# Reshaping a helical minibinder against a DUF3224 protein

A lone tryptophan sits near the end of the target chain, in one of the strands that make up much of the binding site. The target is a DUF3224 domain-containing protein from Verrucomicrobiae, and the 85-residue minibinder meets it with two helices and their connecting loop.

Target: MAIQLTSPDGFGLLEITKVQHEGEFTLVNMQGIVERYGFVKLTHEYEHVSEEMHGGTISGIGEAVLDHGDVVSSPLMGTFSRKGSKMKGFYTDFVTYGDMKFVTTEVDLITKKAELSFWSLQ

Starting binder: SKKEKLLRKIVKNVKSFLKQLRKYRKKKKLDKERVKQIFKIQMEHFFSLYKLFFGEDEELDVDEIKKKLDDEDLKLFKKLWKKIQ

Predicted complex (target, then binder):
């Protein structure tokens, strides 16, 4: 039985700006507006477990420039599943100032759109 | 093997979550129900990922995850795992 999370604390819509495939790795750069953080640049490095491209691990970093020009960054780590061009990511990140978030993403390599939802662990 | 590779990646992510959770709770009060819900969603994702790789009849063996955790991680993992059963 699946437990559903409450409504996300925030949501983001991003566009893919670069996709690069190198063996079992896929690098995806994205950018767009994320609630509470403004304009965000997000890098996902997907490492597939096998040639079947079913899924594997995510690592990466998010970066945002806040209203006063301060830059925050968040390294991230998690896993993903893949069906064709669509990747569903599940990861945690650790934002500057010690805030920890759970993040889900849905990235579509064909439409070059990504949707992001996050929850704070506070 | 593919199974061992995926297991190692799952364990790495479990360890990272547990370590960050312990670090974070020392500094701030956690929402225990939200932590439980997030842990459950992540575990369900690991089970689904395992089945995606190896078939719908295959099930990720939680005992294999436990074997790879140190005492501190194992104690917290068991506590969280029991709460989502």
């Amino acid at each position: 039985m699946a437990i559903q999370l409450t409504s996300p604390d925030g949501f983001g819509l991003l566009e893919i700006t670069k996709v690069q495939h190198e063996g079992e790795f896929t690098l995806v750069n994205m950018q767009g507006i994320v609630e509470r953080y403004g304009f965000v640049k997000l890098t996902h490095e997907y490492e597939h477990v096998s040639e079947e491209m079913h899924g594997g691990t995510i690592s990466g970093i998010g970066e945002a420039v806040l209203d006063h020009g301060d830059v925050v960054s968040s390294p991230l780590m998690g896993t993903f599943s893949r069906k064709g061009s669509k990747m569903k990511g599940f990861y945690t990140d650790f934002v500057t100032y010690g805030d920890m978030k759970f993040v889900t993403t849905e990235v579509d390599l064909i439409t070059k759109k990504a949707e992001l939802s996050f929850w704070s662990l506070q | 093997s593919k199974k061992e590779k995926l297991l190692r990646k799952i364990v790495k992510n479990v360890k990272s979550f547990l370590k960050q959770l312990r670090k974070y709770r020392k500094k701030k009060k956690l929402d225990k129900e939200r932590v439980k819900q997030i842990f459950k969603i992540q575990m369900e994702h690991f089970f689904s990922l395992y089945k995606l790789f190896f078939g719908e009849d295959e099930e990720l063996d939680v005992d294999e995850i436990k074997k790879k955790l140190d005492d501190e991680d194992l104690k917290l993992f068991k506590k969280l795992w029991k709460k989502i059963q």

All structures and changes in binding described here are predictions, with nothing measured. Each design mutates the current lead, initially the starting binder, and is compared with it. Mutations always refer to the binder.

## Gln37Glu

Gln37, in helix 2, rests against target Ile3. With glutamate there, predicted binding is unchanged, and the lead stands. The new side chain leans on target Leu5 instead, apparently an even trade.

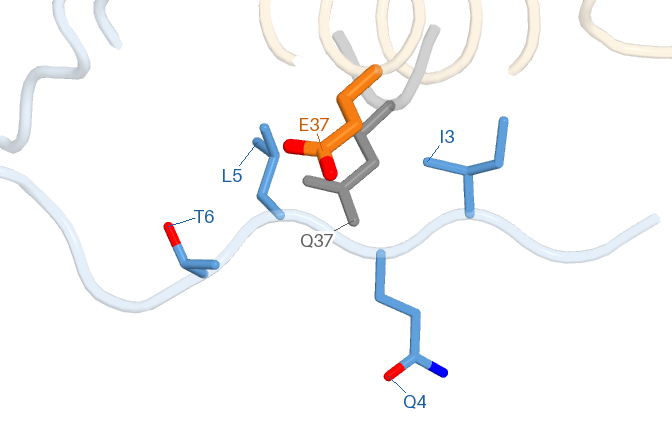
Gln37Glu near target Ile3 and Leu5, with the old side chain gray, the new one orange and target residues blue. Here and below, any dashes link polar atoms that lie close in one sampled model; only those that persist from model to model count as bonds in the text.

## Lys5Thr, Phe17Leu and Arg34Leu

In helix 1, Lys5 grazes target Val49 and Phe17 lies against target Met100. Arg34, in helix 2, forms a salt bridge with target Asp9 and a hydrogen bond to the target's Ser120 backbone. Predicted affinity is lower, and no reliable pose emerges. Leucine can make neither of arginine's polar interactions, though any of these mutations could contribute.

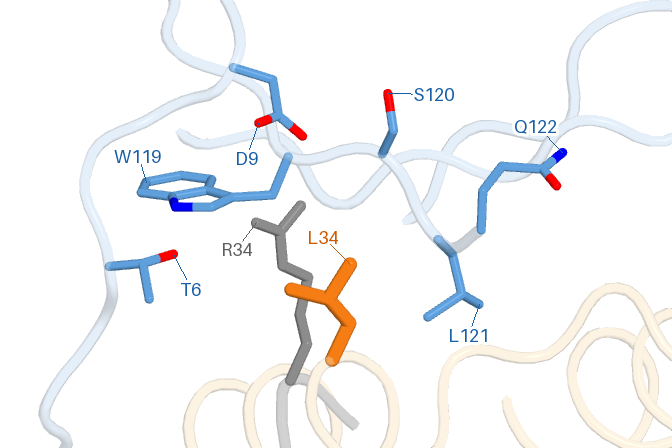
Arg34Leu with target Asp9, Trp119 and Ser120.

## Lys2His, Arg34Gln and Phe53Met

Lys2 touches target Ser50 and pairs with target Glu52, Arg34 holds target Asp9, and Phe53 covers target Val49, His54 and Gly55. The calculation disfavors this combination and leaves the binder's placement uncertain. Giving up positive charges that faced acidic partners is a plausible cause.

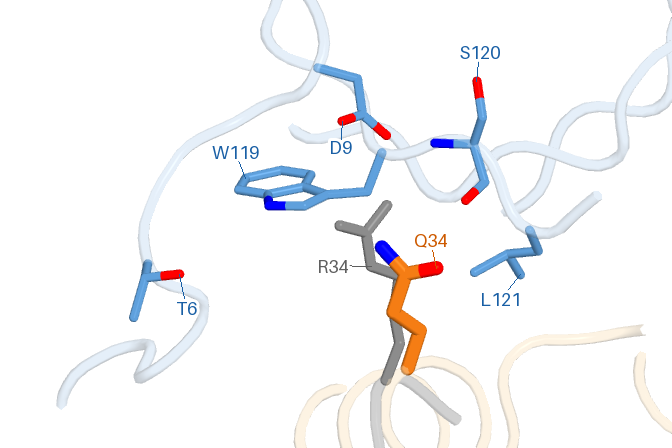
Arg34Gln beside target Asp9 and Ser120.

## Arg34Tyr

Here only Arg34 changes, the partner of target Asp9 and Ser120. Predicted binding is reduced, again without a dependable pose. Replacing the arginine is therefore enough to do damage, probably because tyrosine lacks its charged, hydrogen-bonding guanidinium group.

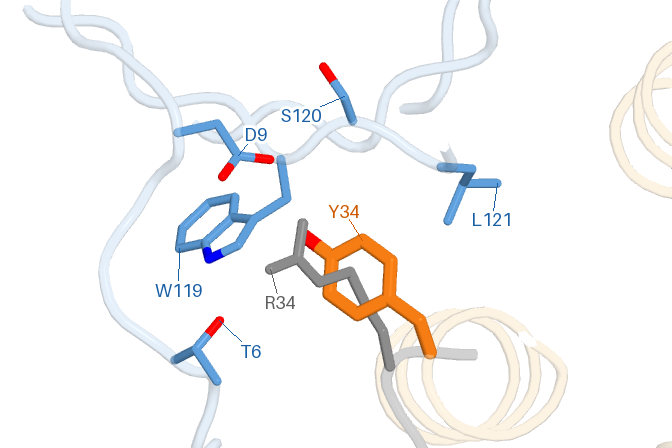
Arg34Tyr near target Asp9, Trp119 and Ser120.

## Phe53Glu

This mutation replaces the helix 2 ring lying across target Val49, His54 and Gly55. The modelled interaction gets much stronger, and this design becomes the current lead.

Glu53 still touches target Val49 and His54 while adding hydrogen bonds to target Ser50 and the Gly55 backbone, despite the like charge of target Glu52 nearby. This edge may suit a flexible polar side chain better than a ring. Farther away, binder Tyr24 and Leu30 pick up target Phe94 and Leu121, respectively, so some benefit may come from better overall seating.

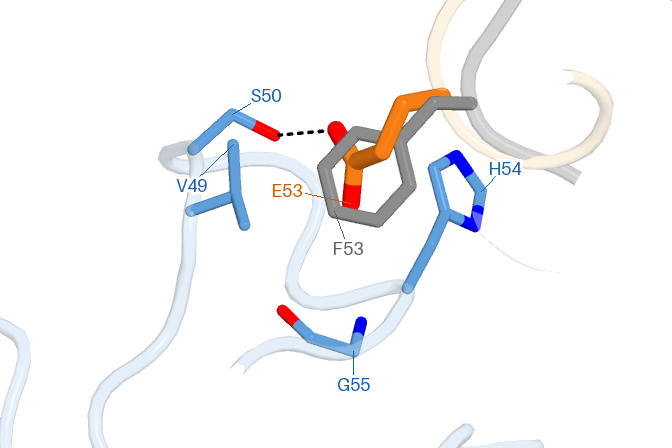
Phe53Glu among target Val49, Ser50, His54 and Gly55.

## Asp31Asn, Ile38Val and Ser48Glu

Asp31, in the loop, makes a backbone-to-backbone hydrogen bond with target Leu121. In helix 2, Ile38 nestles against target Leu5, Phe102 and Leu121, while Ser48 has no regular partner. Predicted affinity is higher, and all three mutations carry forward.

Asn31 preserves the backbone bond and adds contact with target Gln122, Val38 keeps the same neighbors, and Glu48 just brushes target Met1. Removing a negative charge near the target's C-terminus may help, but no single mutation can be credited.

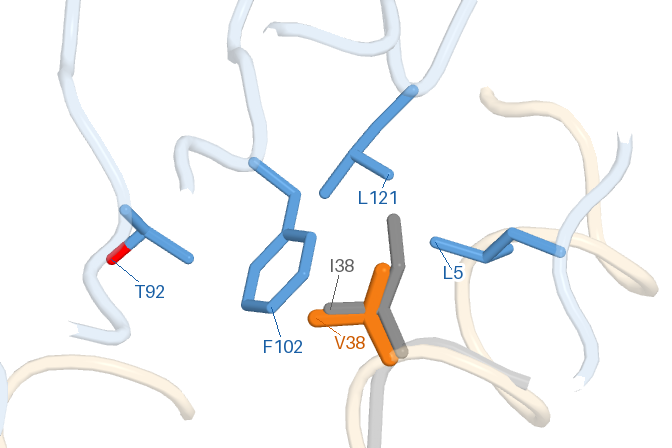
Ile38Val against target Leu5, Phe102 and Leu121.

## Asn13Gly, Phe17Leu and Ile41Val

Asn13 lies on target Met77 and Gly78, bonding to the latter's backbone. Phe17 covers target Thr92 and Met100, and Ile41 meets target Leu5 and Phe102. Predicted binding is sharply reduced. Gly13 loses its contacts and Leu17 hardly reaches target Thr92, whereas Val41 stays among hydrophobic neighbors. The likely trouble is a poorer fit along helix 1, which glycine may also destabilize.

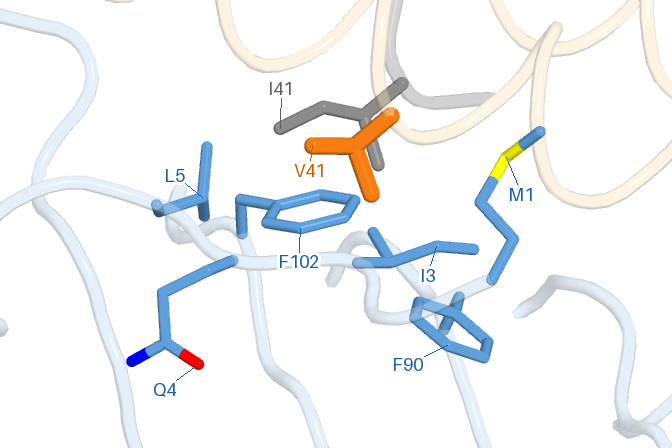
Ile41Val with target Ile3, Leu5, Phe90 and Phe102.

## Tyr24Ser, His45Leu and Leu52Lys

Tyr24 sits against target Phe94, Asp99 and Met100 and bonds to the target's Val95 backbone. His45 touches target Met1, Thr79, Phe80 and Phe90, with hydrogen bonds to target Thr79 and Ser81. Leu52 rests on target His54. The calculation favors this set, making it the current lead.

Ser24 hydrogen-bonds to the target's Gly98 backbone and Gln122, Leu45 keeps target Phe90, and Lys52 stays on target His54. Binder Gln20 also gains hydrogen bonds to target Thr92. Perhaps the smaller serine lets helix 1 settle closer, although its effect is not isolated.

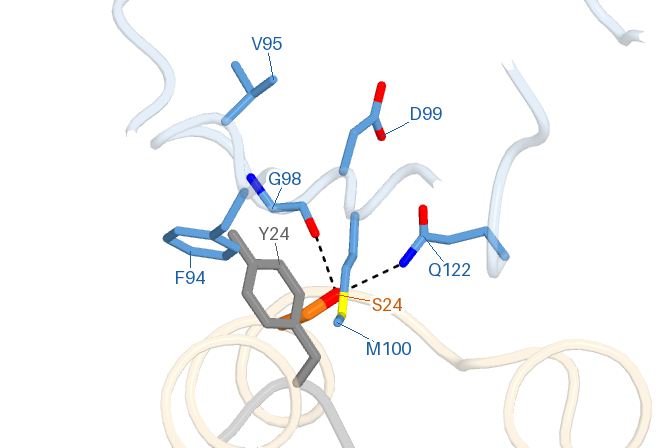
Tyr24Ser near target Phe94, Gly98, Met100 and Gln122.

## Lys9Arg, Lys23Glu and Ile41Leu

Lys9 forms a salt bridge with target Glu47, Lys23 leans on target Phe94, and Ile41 contacts target Ile3, Leu5 and Phe102. Together the mutations are predicted to be harmless, but the lead stays. Arg9 retains the bridge and adds hydrogen bonds to target Thr57 and nearby backbone. Glu23 keeps its partner, and Leu41 meets target Met1 and Phe102. The essential chemistry seems preserved.

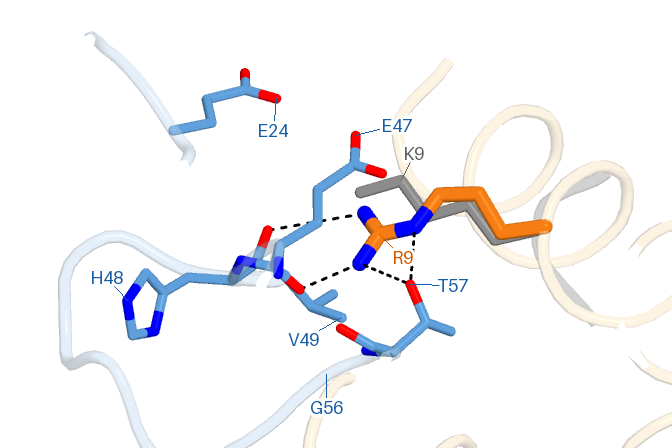
Lys9Arg with target Glu47, His48 and Thr57.

## Val38Asp

Val38 lies against target Phe102 and Leu121. Despite the added charge, predicted binding is unchanged, and valine is retained. Asp38 leaves target Phe102 but hydrogen-bonds to target Thr92, which may offset the lost hydrophobic contact.

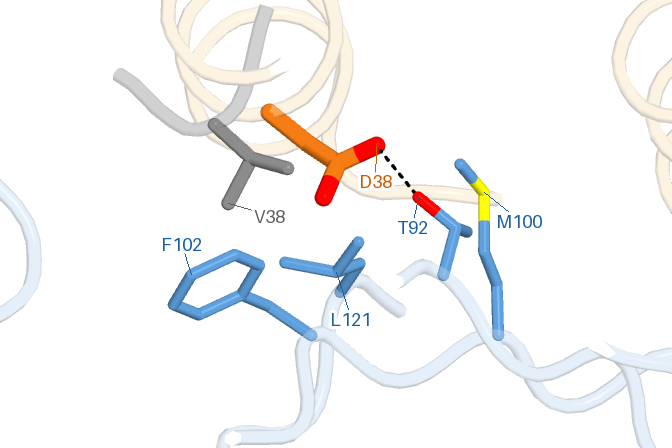
Val38Asp near target Thr92, Phe102 and Leu121.

## Asn31Tyr, Val38Ala and Ile41Thr

Asn31 engages target Leu121 and Gln122, while Val38 and Ile41 flank target Phe102. The modelled interaction gets much weaker. Tyr31 keeps the backbone bond, but Thr41 loses target Leu5 and binder Gln20 lets go of target Thr92. Thinner hydrophobic cover from Ala38 and Thr41 could be responsible, as could the bulkier loop residue.

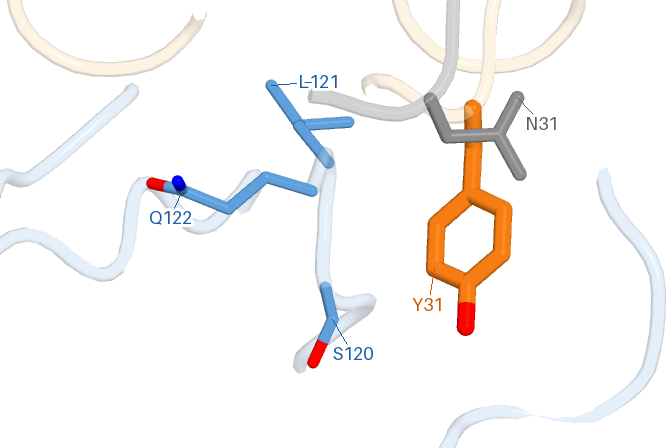
Asn31Tyr alongside target Ser120, Leu121 and Gln122.

## Glu44Ser

Glu44, in helix 2, only skims target Ala2. The calculation is indifferent to this mutation, so the lead stands. Serine finds no lasting partner, suggesting that the position contributes little.

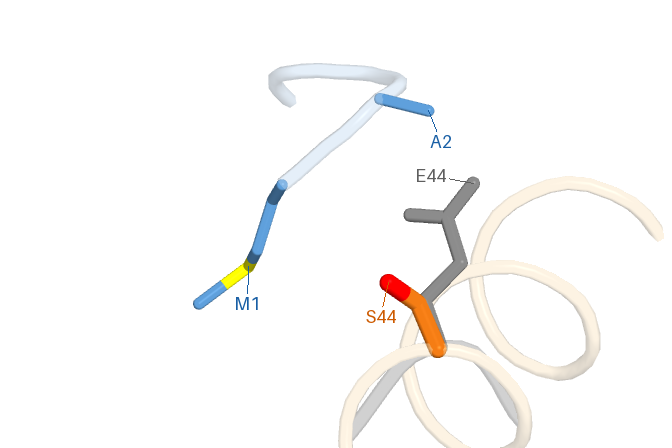
Glu44Ser near target Met1 and Ala2.

## Asn13Gln, Phe17Asn and Val38Met

Asn13 bonds to the target's Gly78 backbone, Phe17 covers target Thr92 and Met100, and Val38 touches target Phe102 and Leu121. Predicted affinity is far lower. Gln13 and Met38 keep the earlier contacts, but Asn17 abandons target Met100. Both Asn17 and Met38 meet target Thr92, which binder Gln20 releases. Losing the ring and disturbing this polar contact may both matter.

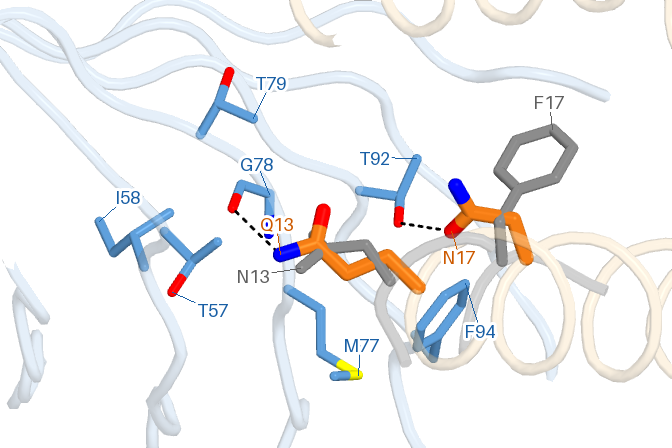
Asn13Gln and Phe17Asn with target Met77, Gly78 and Thr92.

## Arg34Lys

Arg34 links target Asp9 to the target's Ser120 backbone and rests on target Leu121. Although it conserves charge, the mutation is predicted to be very harmful. Lys34 makes neither polar interaction, lying instead against target Met100, Leu121 and Gln122 as the binder shifts. As with tyrosine, the missing ingredient appears to be the guanidinium's reach and hydrogen-bonding geometry.

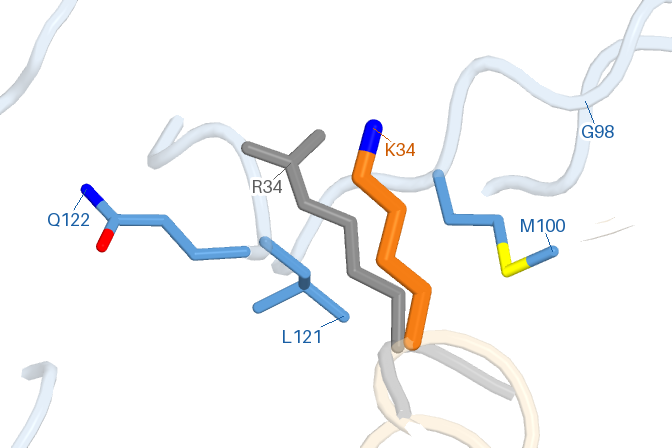
Arg34Lys near target Met100, Leu121 and Gln122, with the old binder superimposed on the new pose.

## Phe17Tyr, Leu21Tyr and Glu53Arg

Phe17 and Leu21 share target Met100, while Glu53 touches target Val49 and hydrogen-bonds to target Ser50. Predicted binding is essentially unchanged, and the lead holds. Tyr17 preserves the ring's contacts, Tyr21 only grazes target Met100, and Arg53 keeps its neighbors without the hydrogen bond. Position 53 may thus need a long polar side chain more than a particular charge.

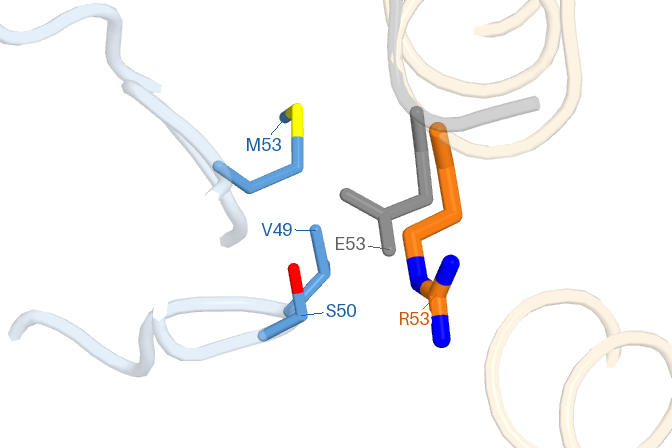
Glu53Arg beside target Val49 and Ser50.

## Leu21Thr, Leu49Lys and Glu53Ile

Leu21 contacts target Met100, Leu49 sits over target Gly56, and Glu53 bonds to target Ser50. The calculation strongly disfavors this design. Thr21 leaves target Met100, Lys49 bonds to the target's Ser81 and the His54 and Phe80 backbone, and Ile53 lies on target Val49 and His54. The binder shifts, pulling Phe17 off target Thr92. A hydrophobic residue at 53 may again fit poorly, but the causes cannot be separated.

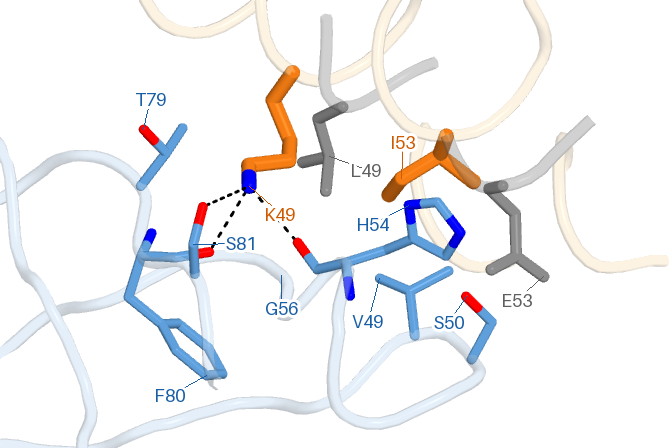
Leu49Lys and Glu53Ile among target Val49, His54, Phe80 and Ser81.

## Asn31Ile

Asn31 pairs its backbone with target Leu121 and touches target Gln122. With isoleucine, the modelled interaction gets far weaker. The residue loses contact with the target, and the pose moves. A branched hydrophobic side chain may disfavor the loop shape that presents this backbone.

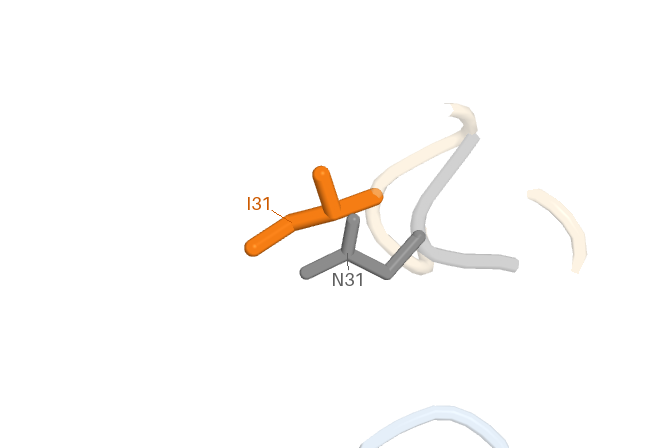
Asn31Ile, with the old binder superimposed on the new pose and no target residue near enough to draw.

## Lys9Arg, Glu48Phe and Leu49Lys

Lys9 pairs with target Glu47, Glu48 brushes target Met1, and Leu49 covers target Gly56. Predicted affinity stays level, and the lead is kept. Arg9 again holds the salt bridge and reaches target Thr57, Phe48 has no consistent partner, and Lys49 bonds to target Ser81 and the Phe80 backbone. Lysine at 49 therefore seems unlikely to explain the earlier decline by itself.

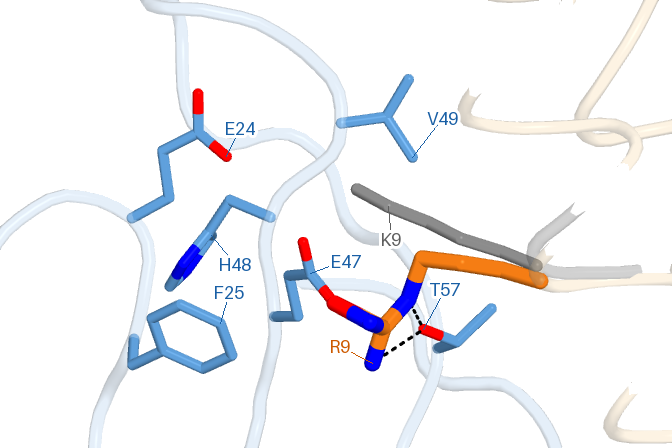
Lys9Arg near target Glu47 and Thr57.

## Asn13Gln, Leu21Val and Asn31Ser

Asn13 engages target Met77 and Gly78, Leu21 touches target Met100, and Asn31 meets target Leu121 and Gln122. Predicted binding is reduced. Gln13 adds a bond to the target's Ile58 backbone, Val21 keeps its partner, and Ser31 retains the backbone bond but loses target Gln122. These modest differences do not clearly explain the result.

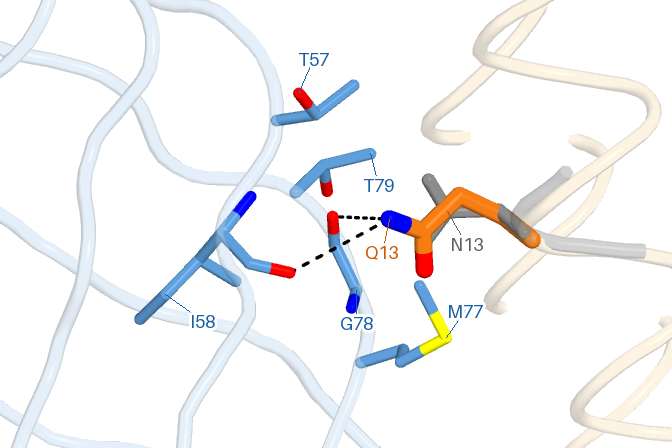
Asn13Gln with target Ile58, Met77 and Gly78.

## What this target wants

The best design carries Tyr24Ser, Asp31Asn, Ile38Val, His45Leu, Ser48Glu, Leu52Lys and Phe53Glu. Its predicted binding is much improved over the start, and its interface is modelled with confidence.

Final binder: SKKEKLLRKIVKNVKSFLKQLRKSRKKKKLNKERVKQVFKIQMELFFELYKKEFGEDEELDVDEIKKKLDDEDLKLFKKLWKKIQ

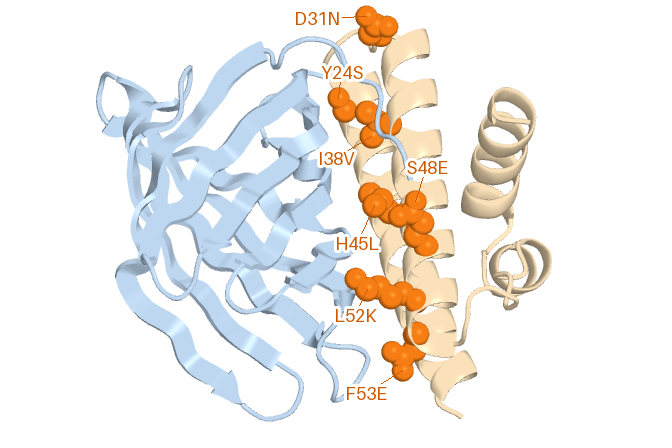
The final complex, with the target pale blue, the binder pale orange and mutated side chains as orange spheres.

The predictions most clearly favor binder Arg34, bridging target Asp9 and Ser120, and a loop that holds binder Asn31 against target Leu121. At binder position 53, they prefer glutamate to phenylalanine beside target Ser50, with arginine tolerated in combination.

Evidence from grouped mutations points to an aromatic ring at binder position 17 over target Met100, isoleucine or leucine at 41 against target Phe102, and a positive charge at 9 facing target Glu47. The favored pose also keeps binder Asn13, Gln20 and Ser24 hydrogen-bonded to the target's backbone. Binder positions 37, 38 and 44 allow some latitude.

The calculations argue against replacing binder Arg34, even with lysine, putting isoleucine at 31, or combining mutations that shrink the hydrophobic side chains at 17 or 41 with others nearby.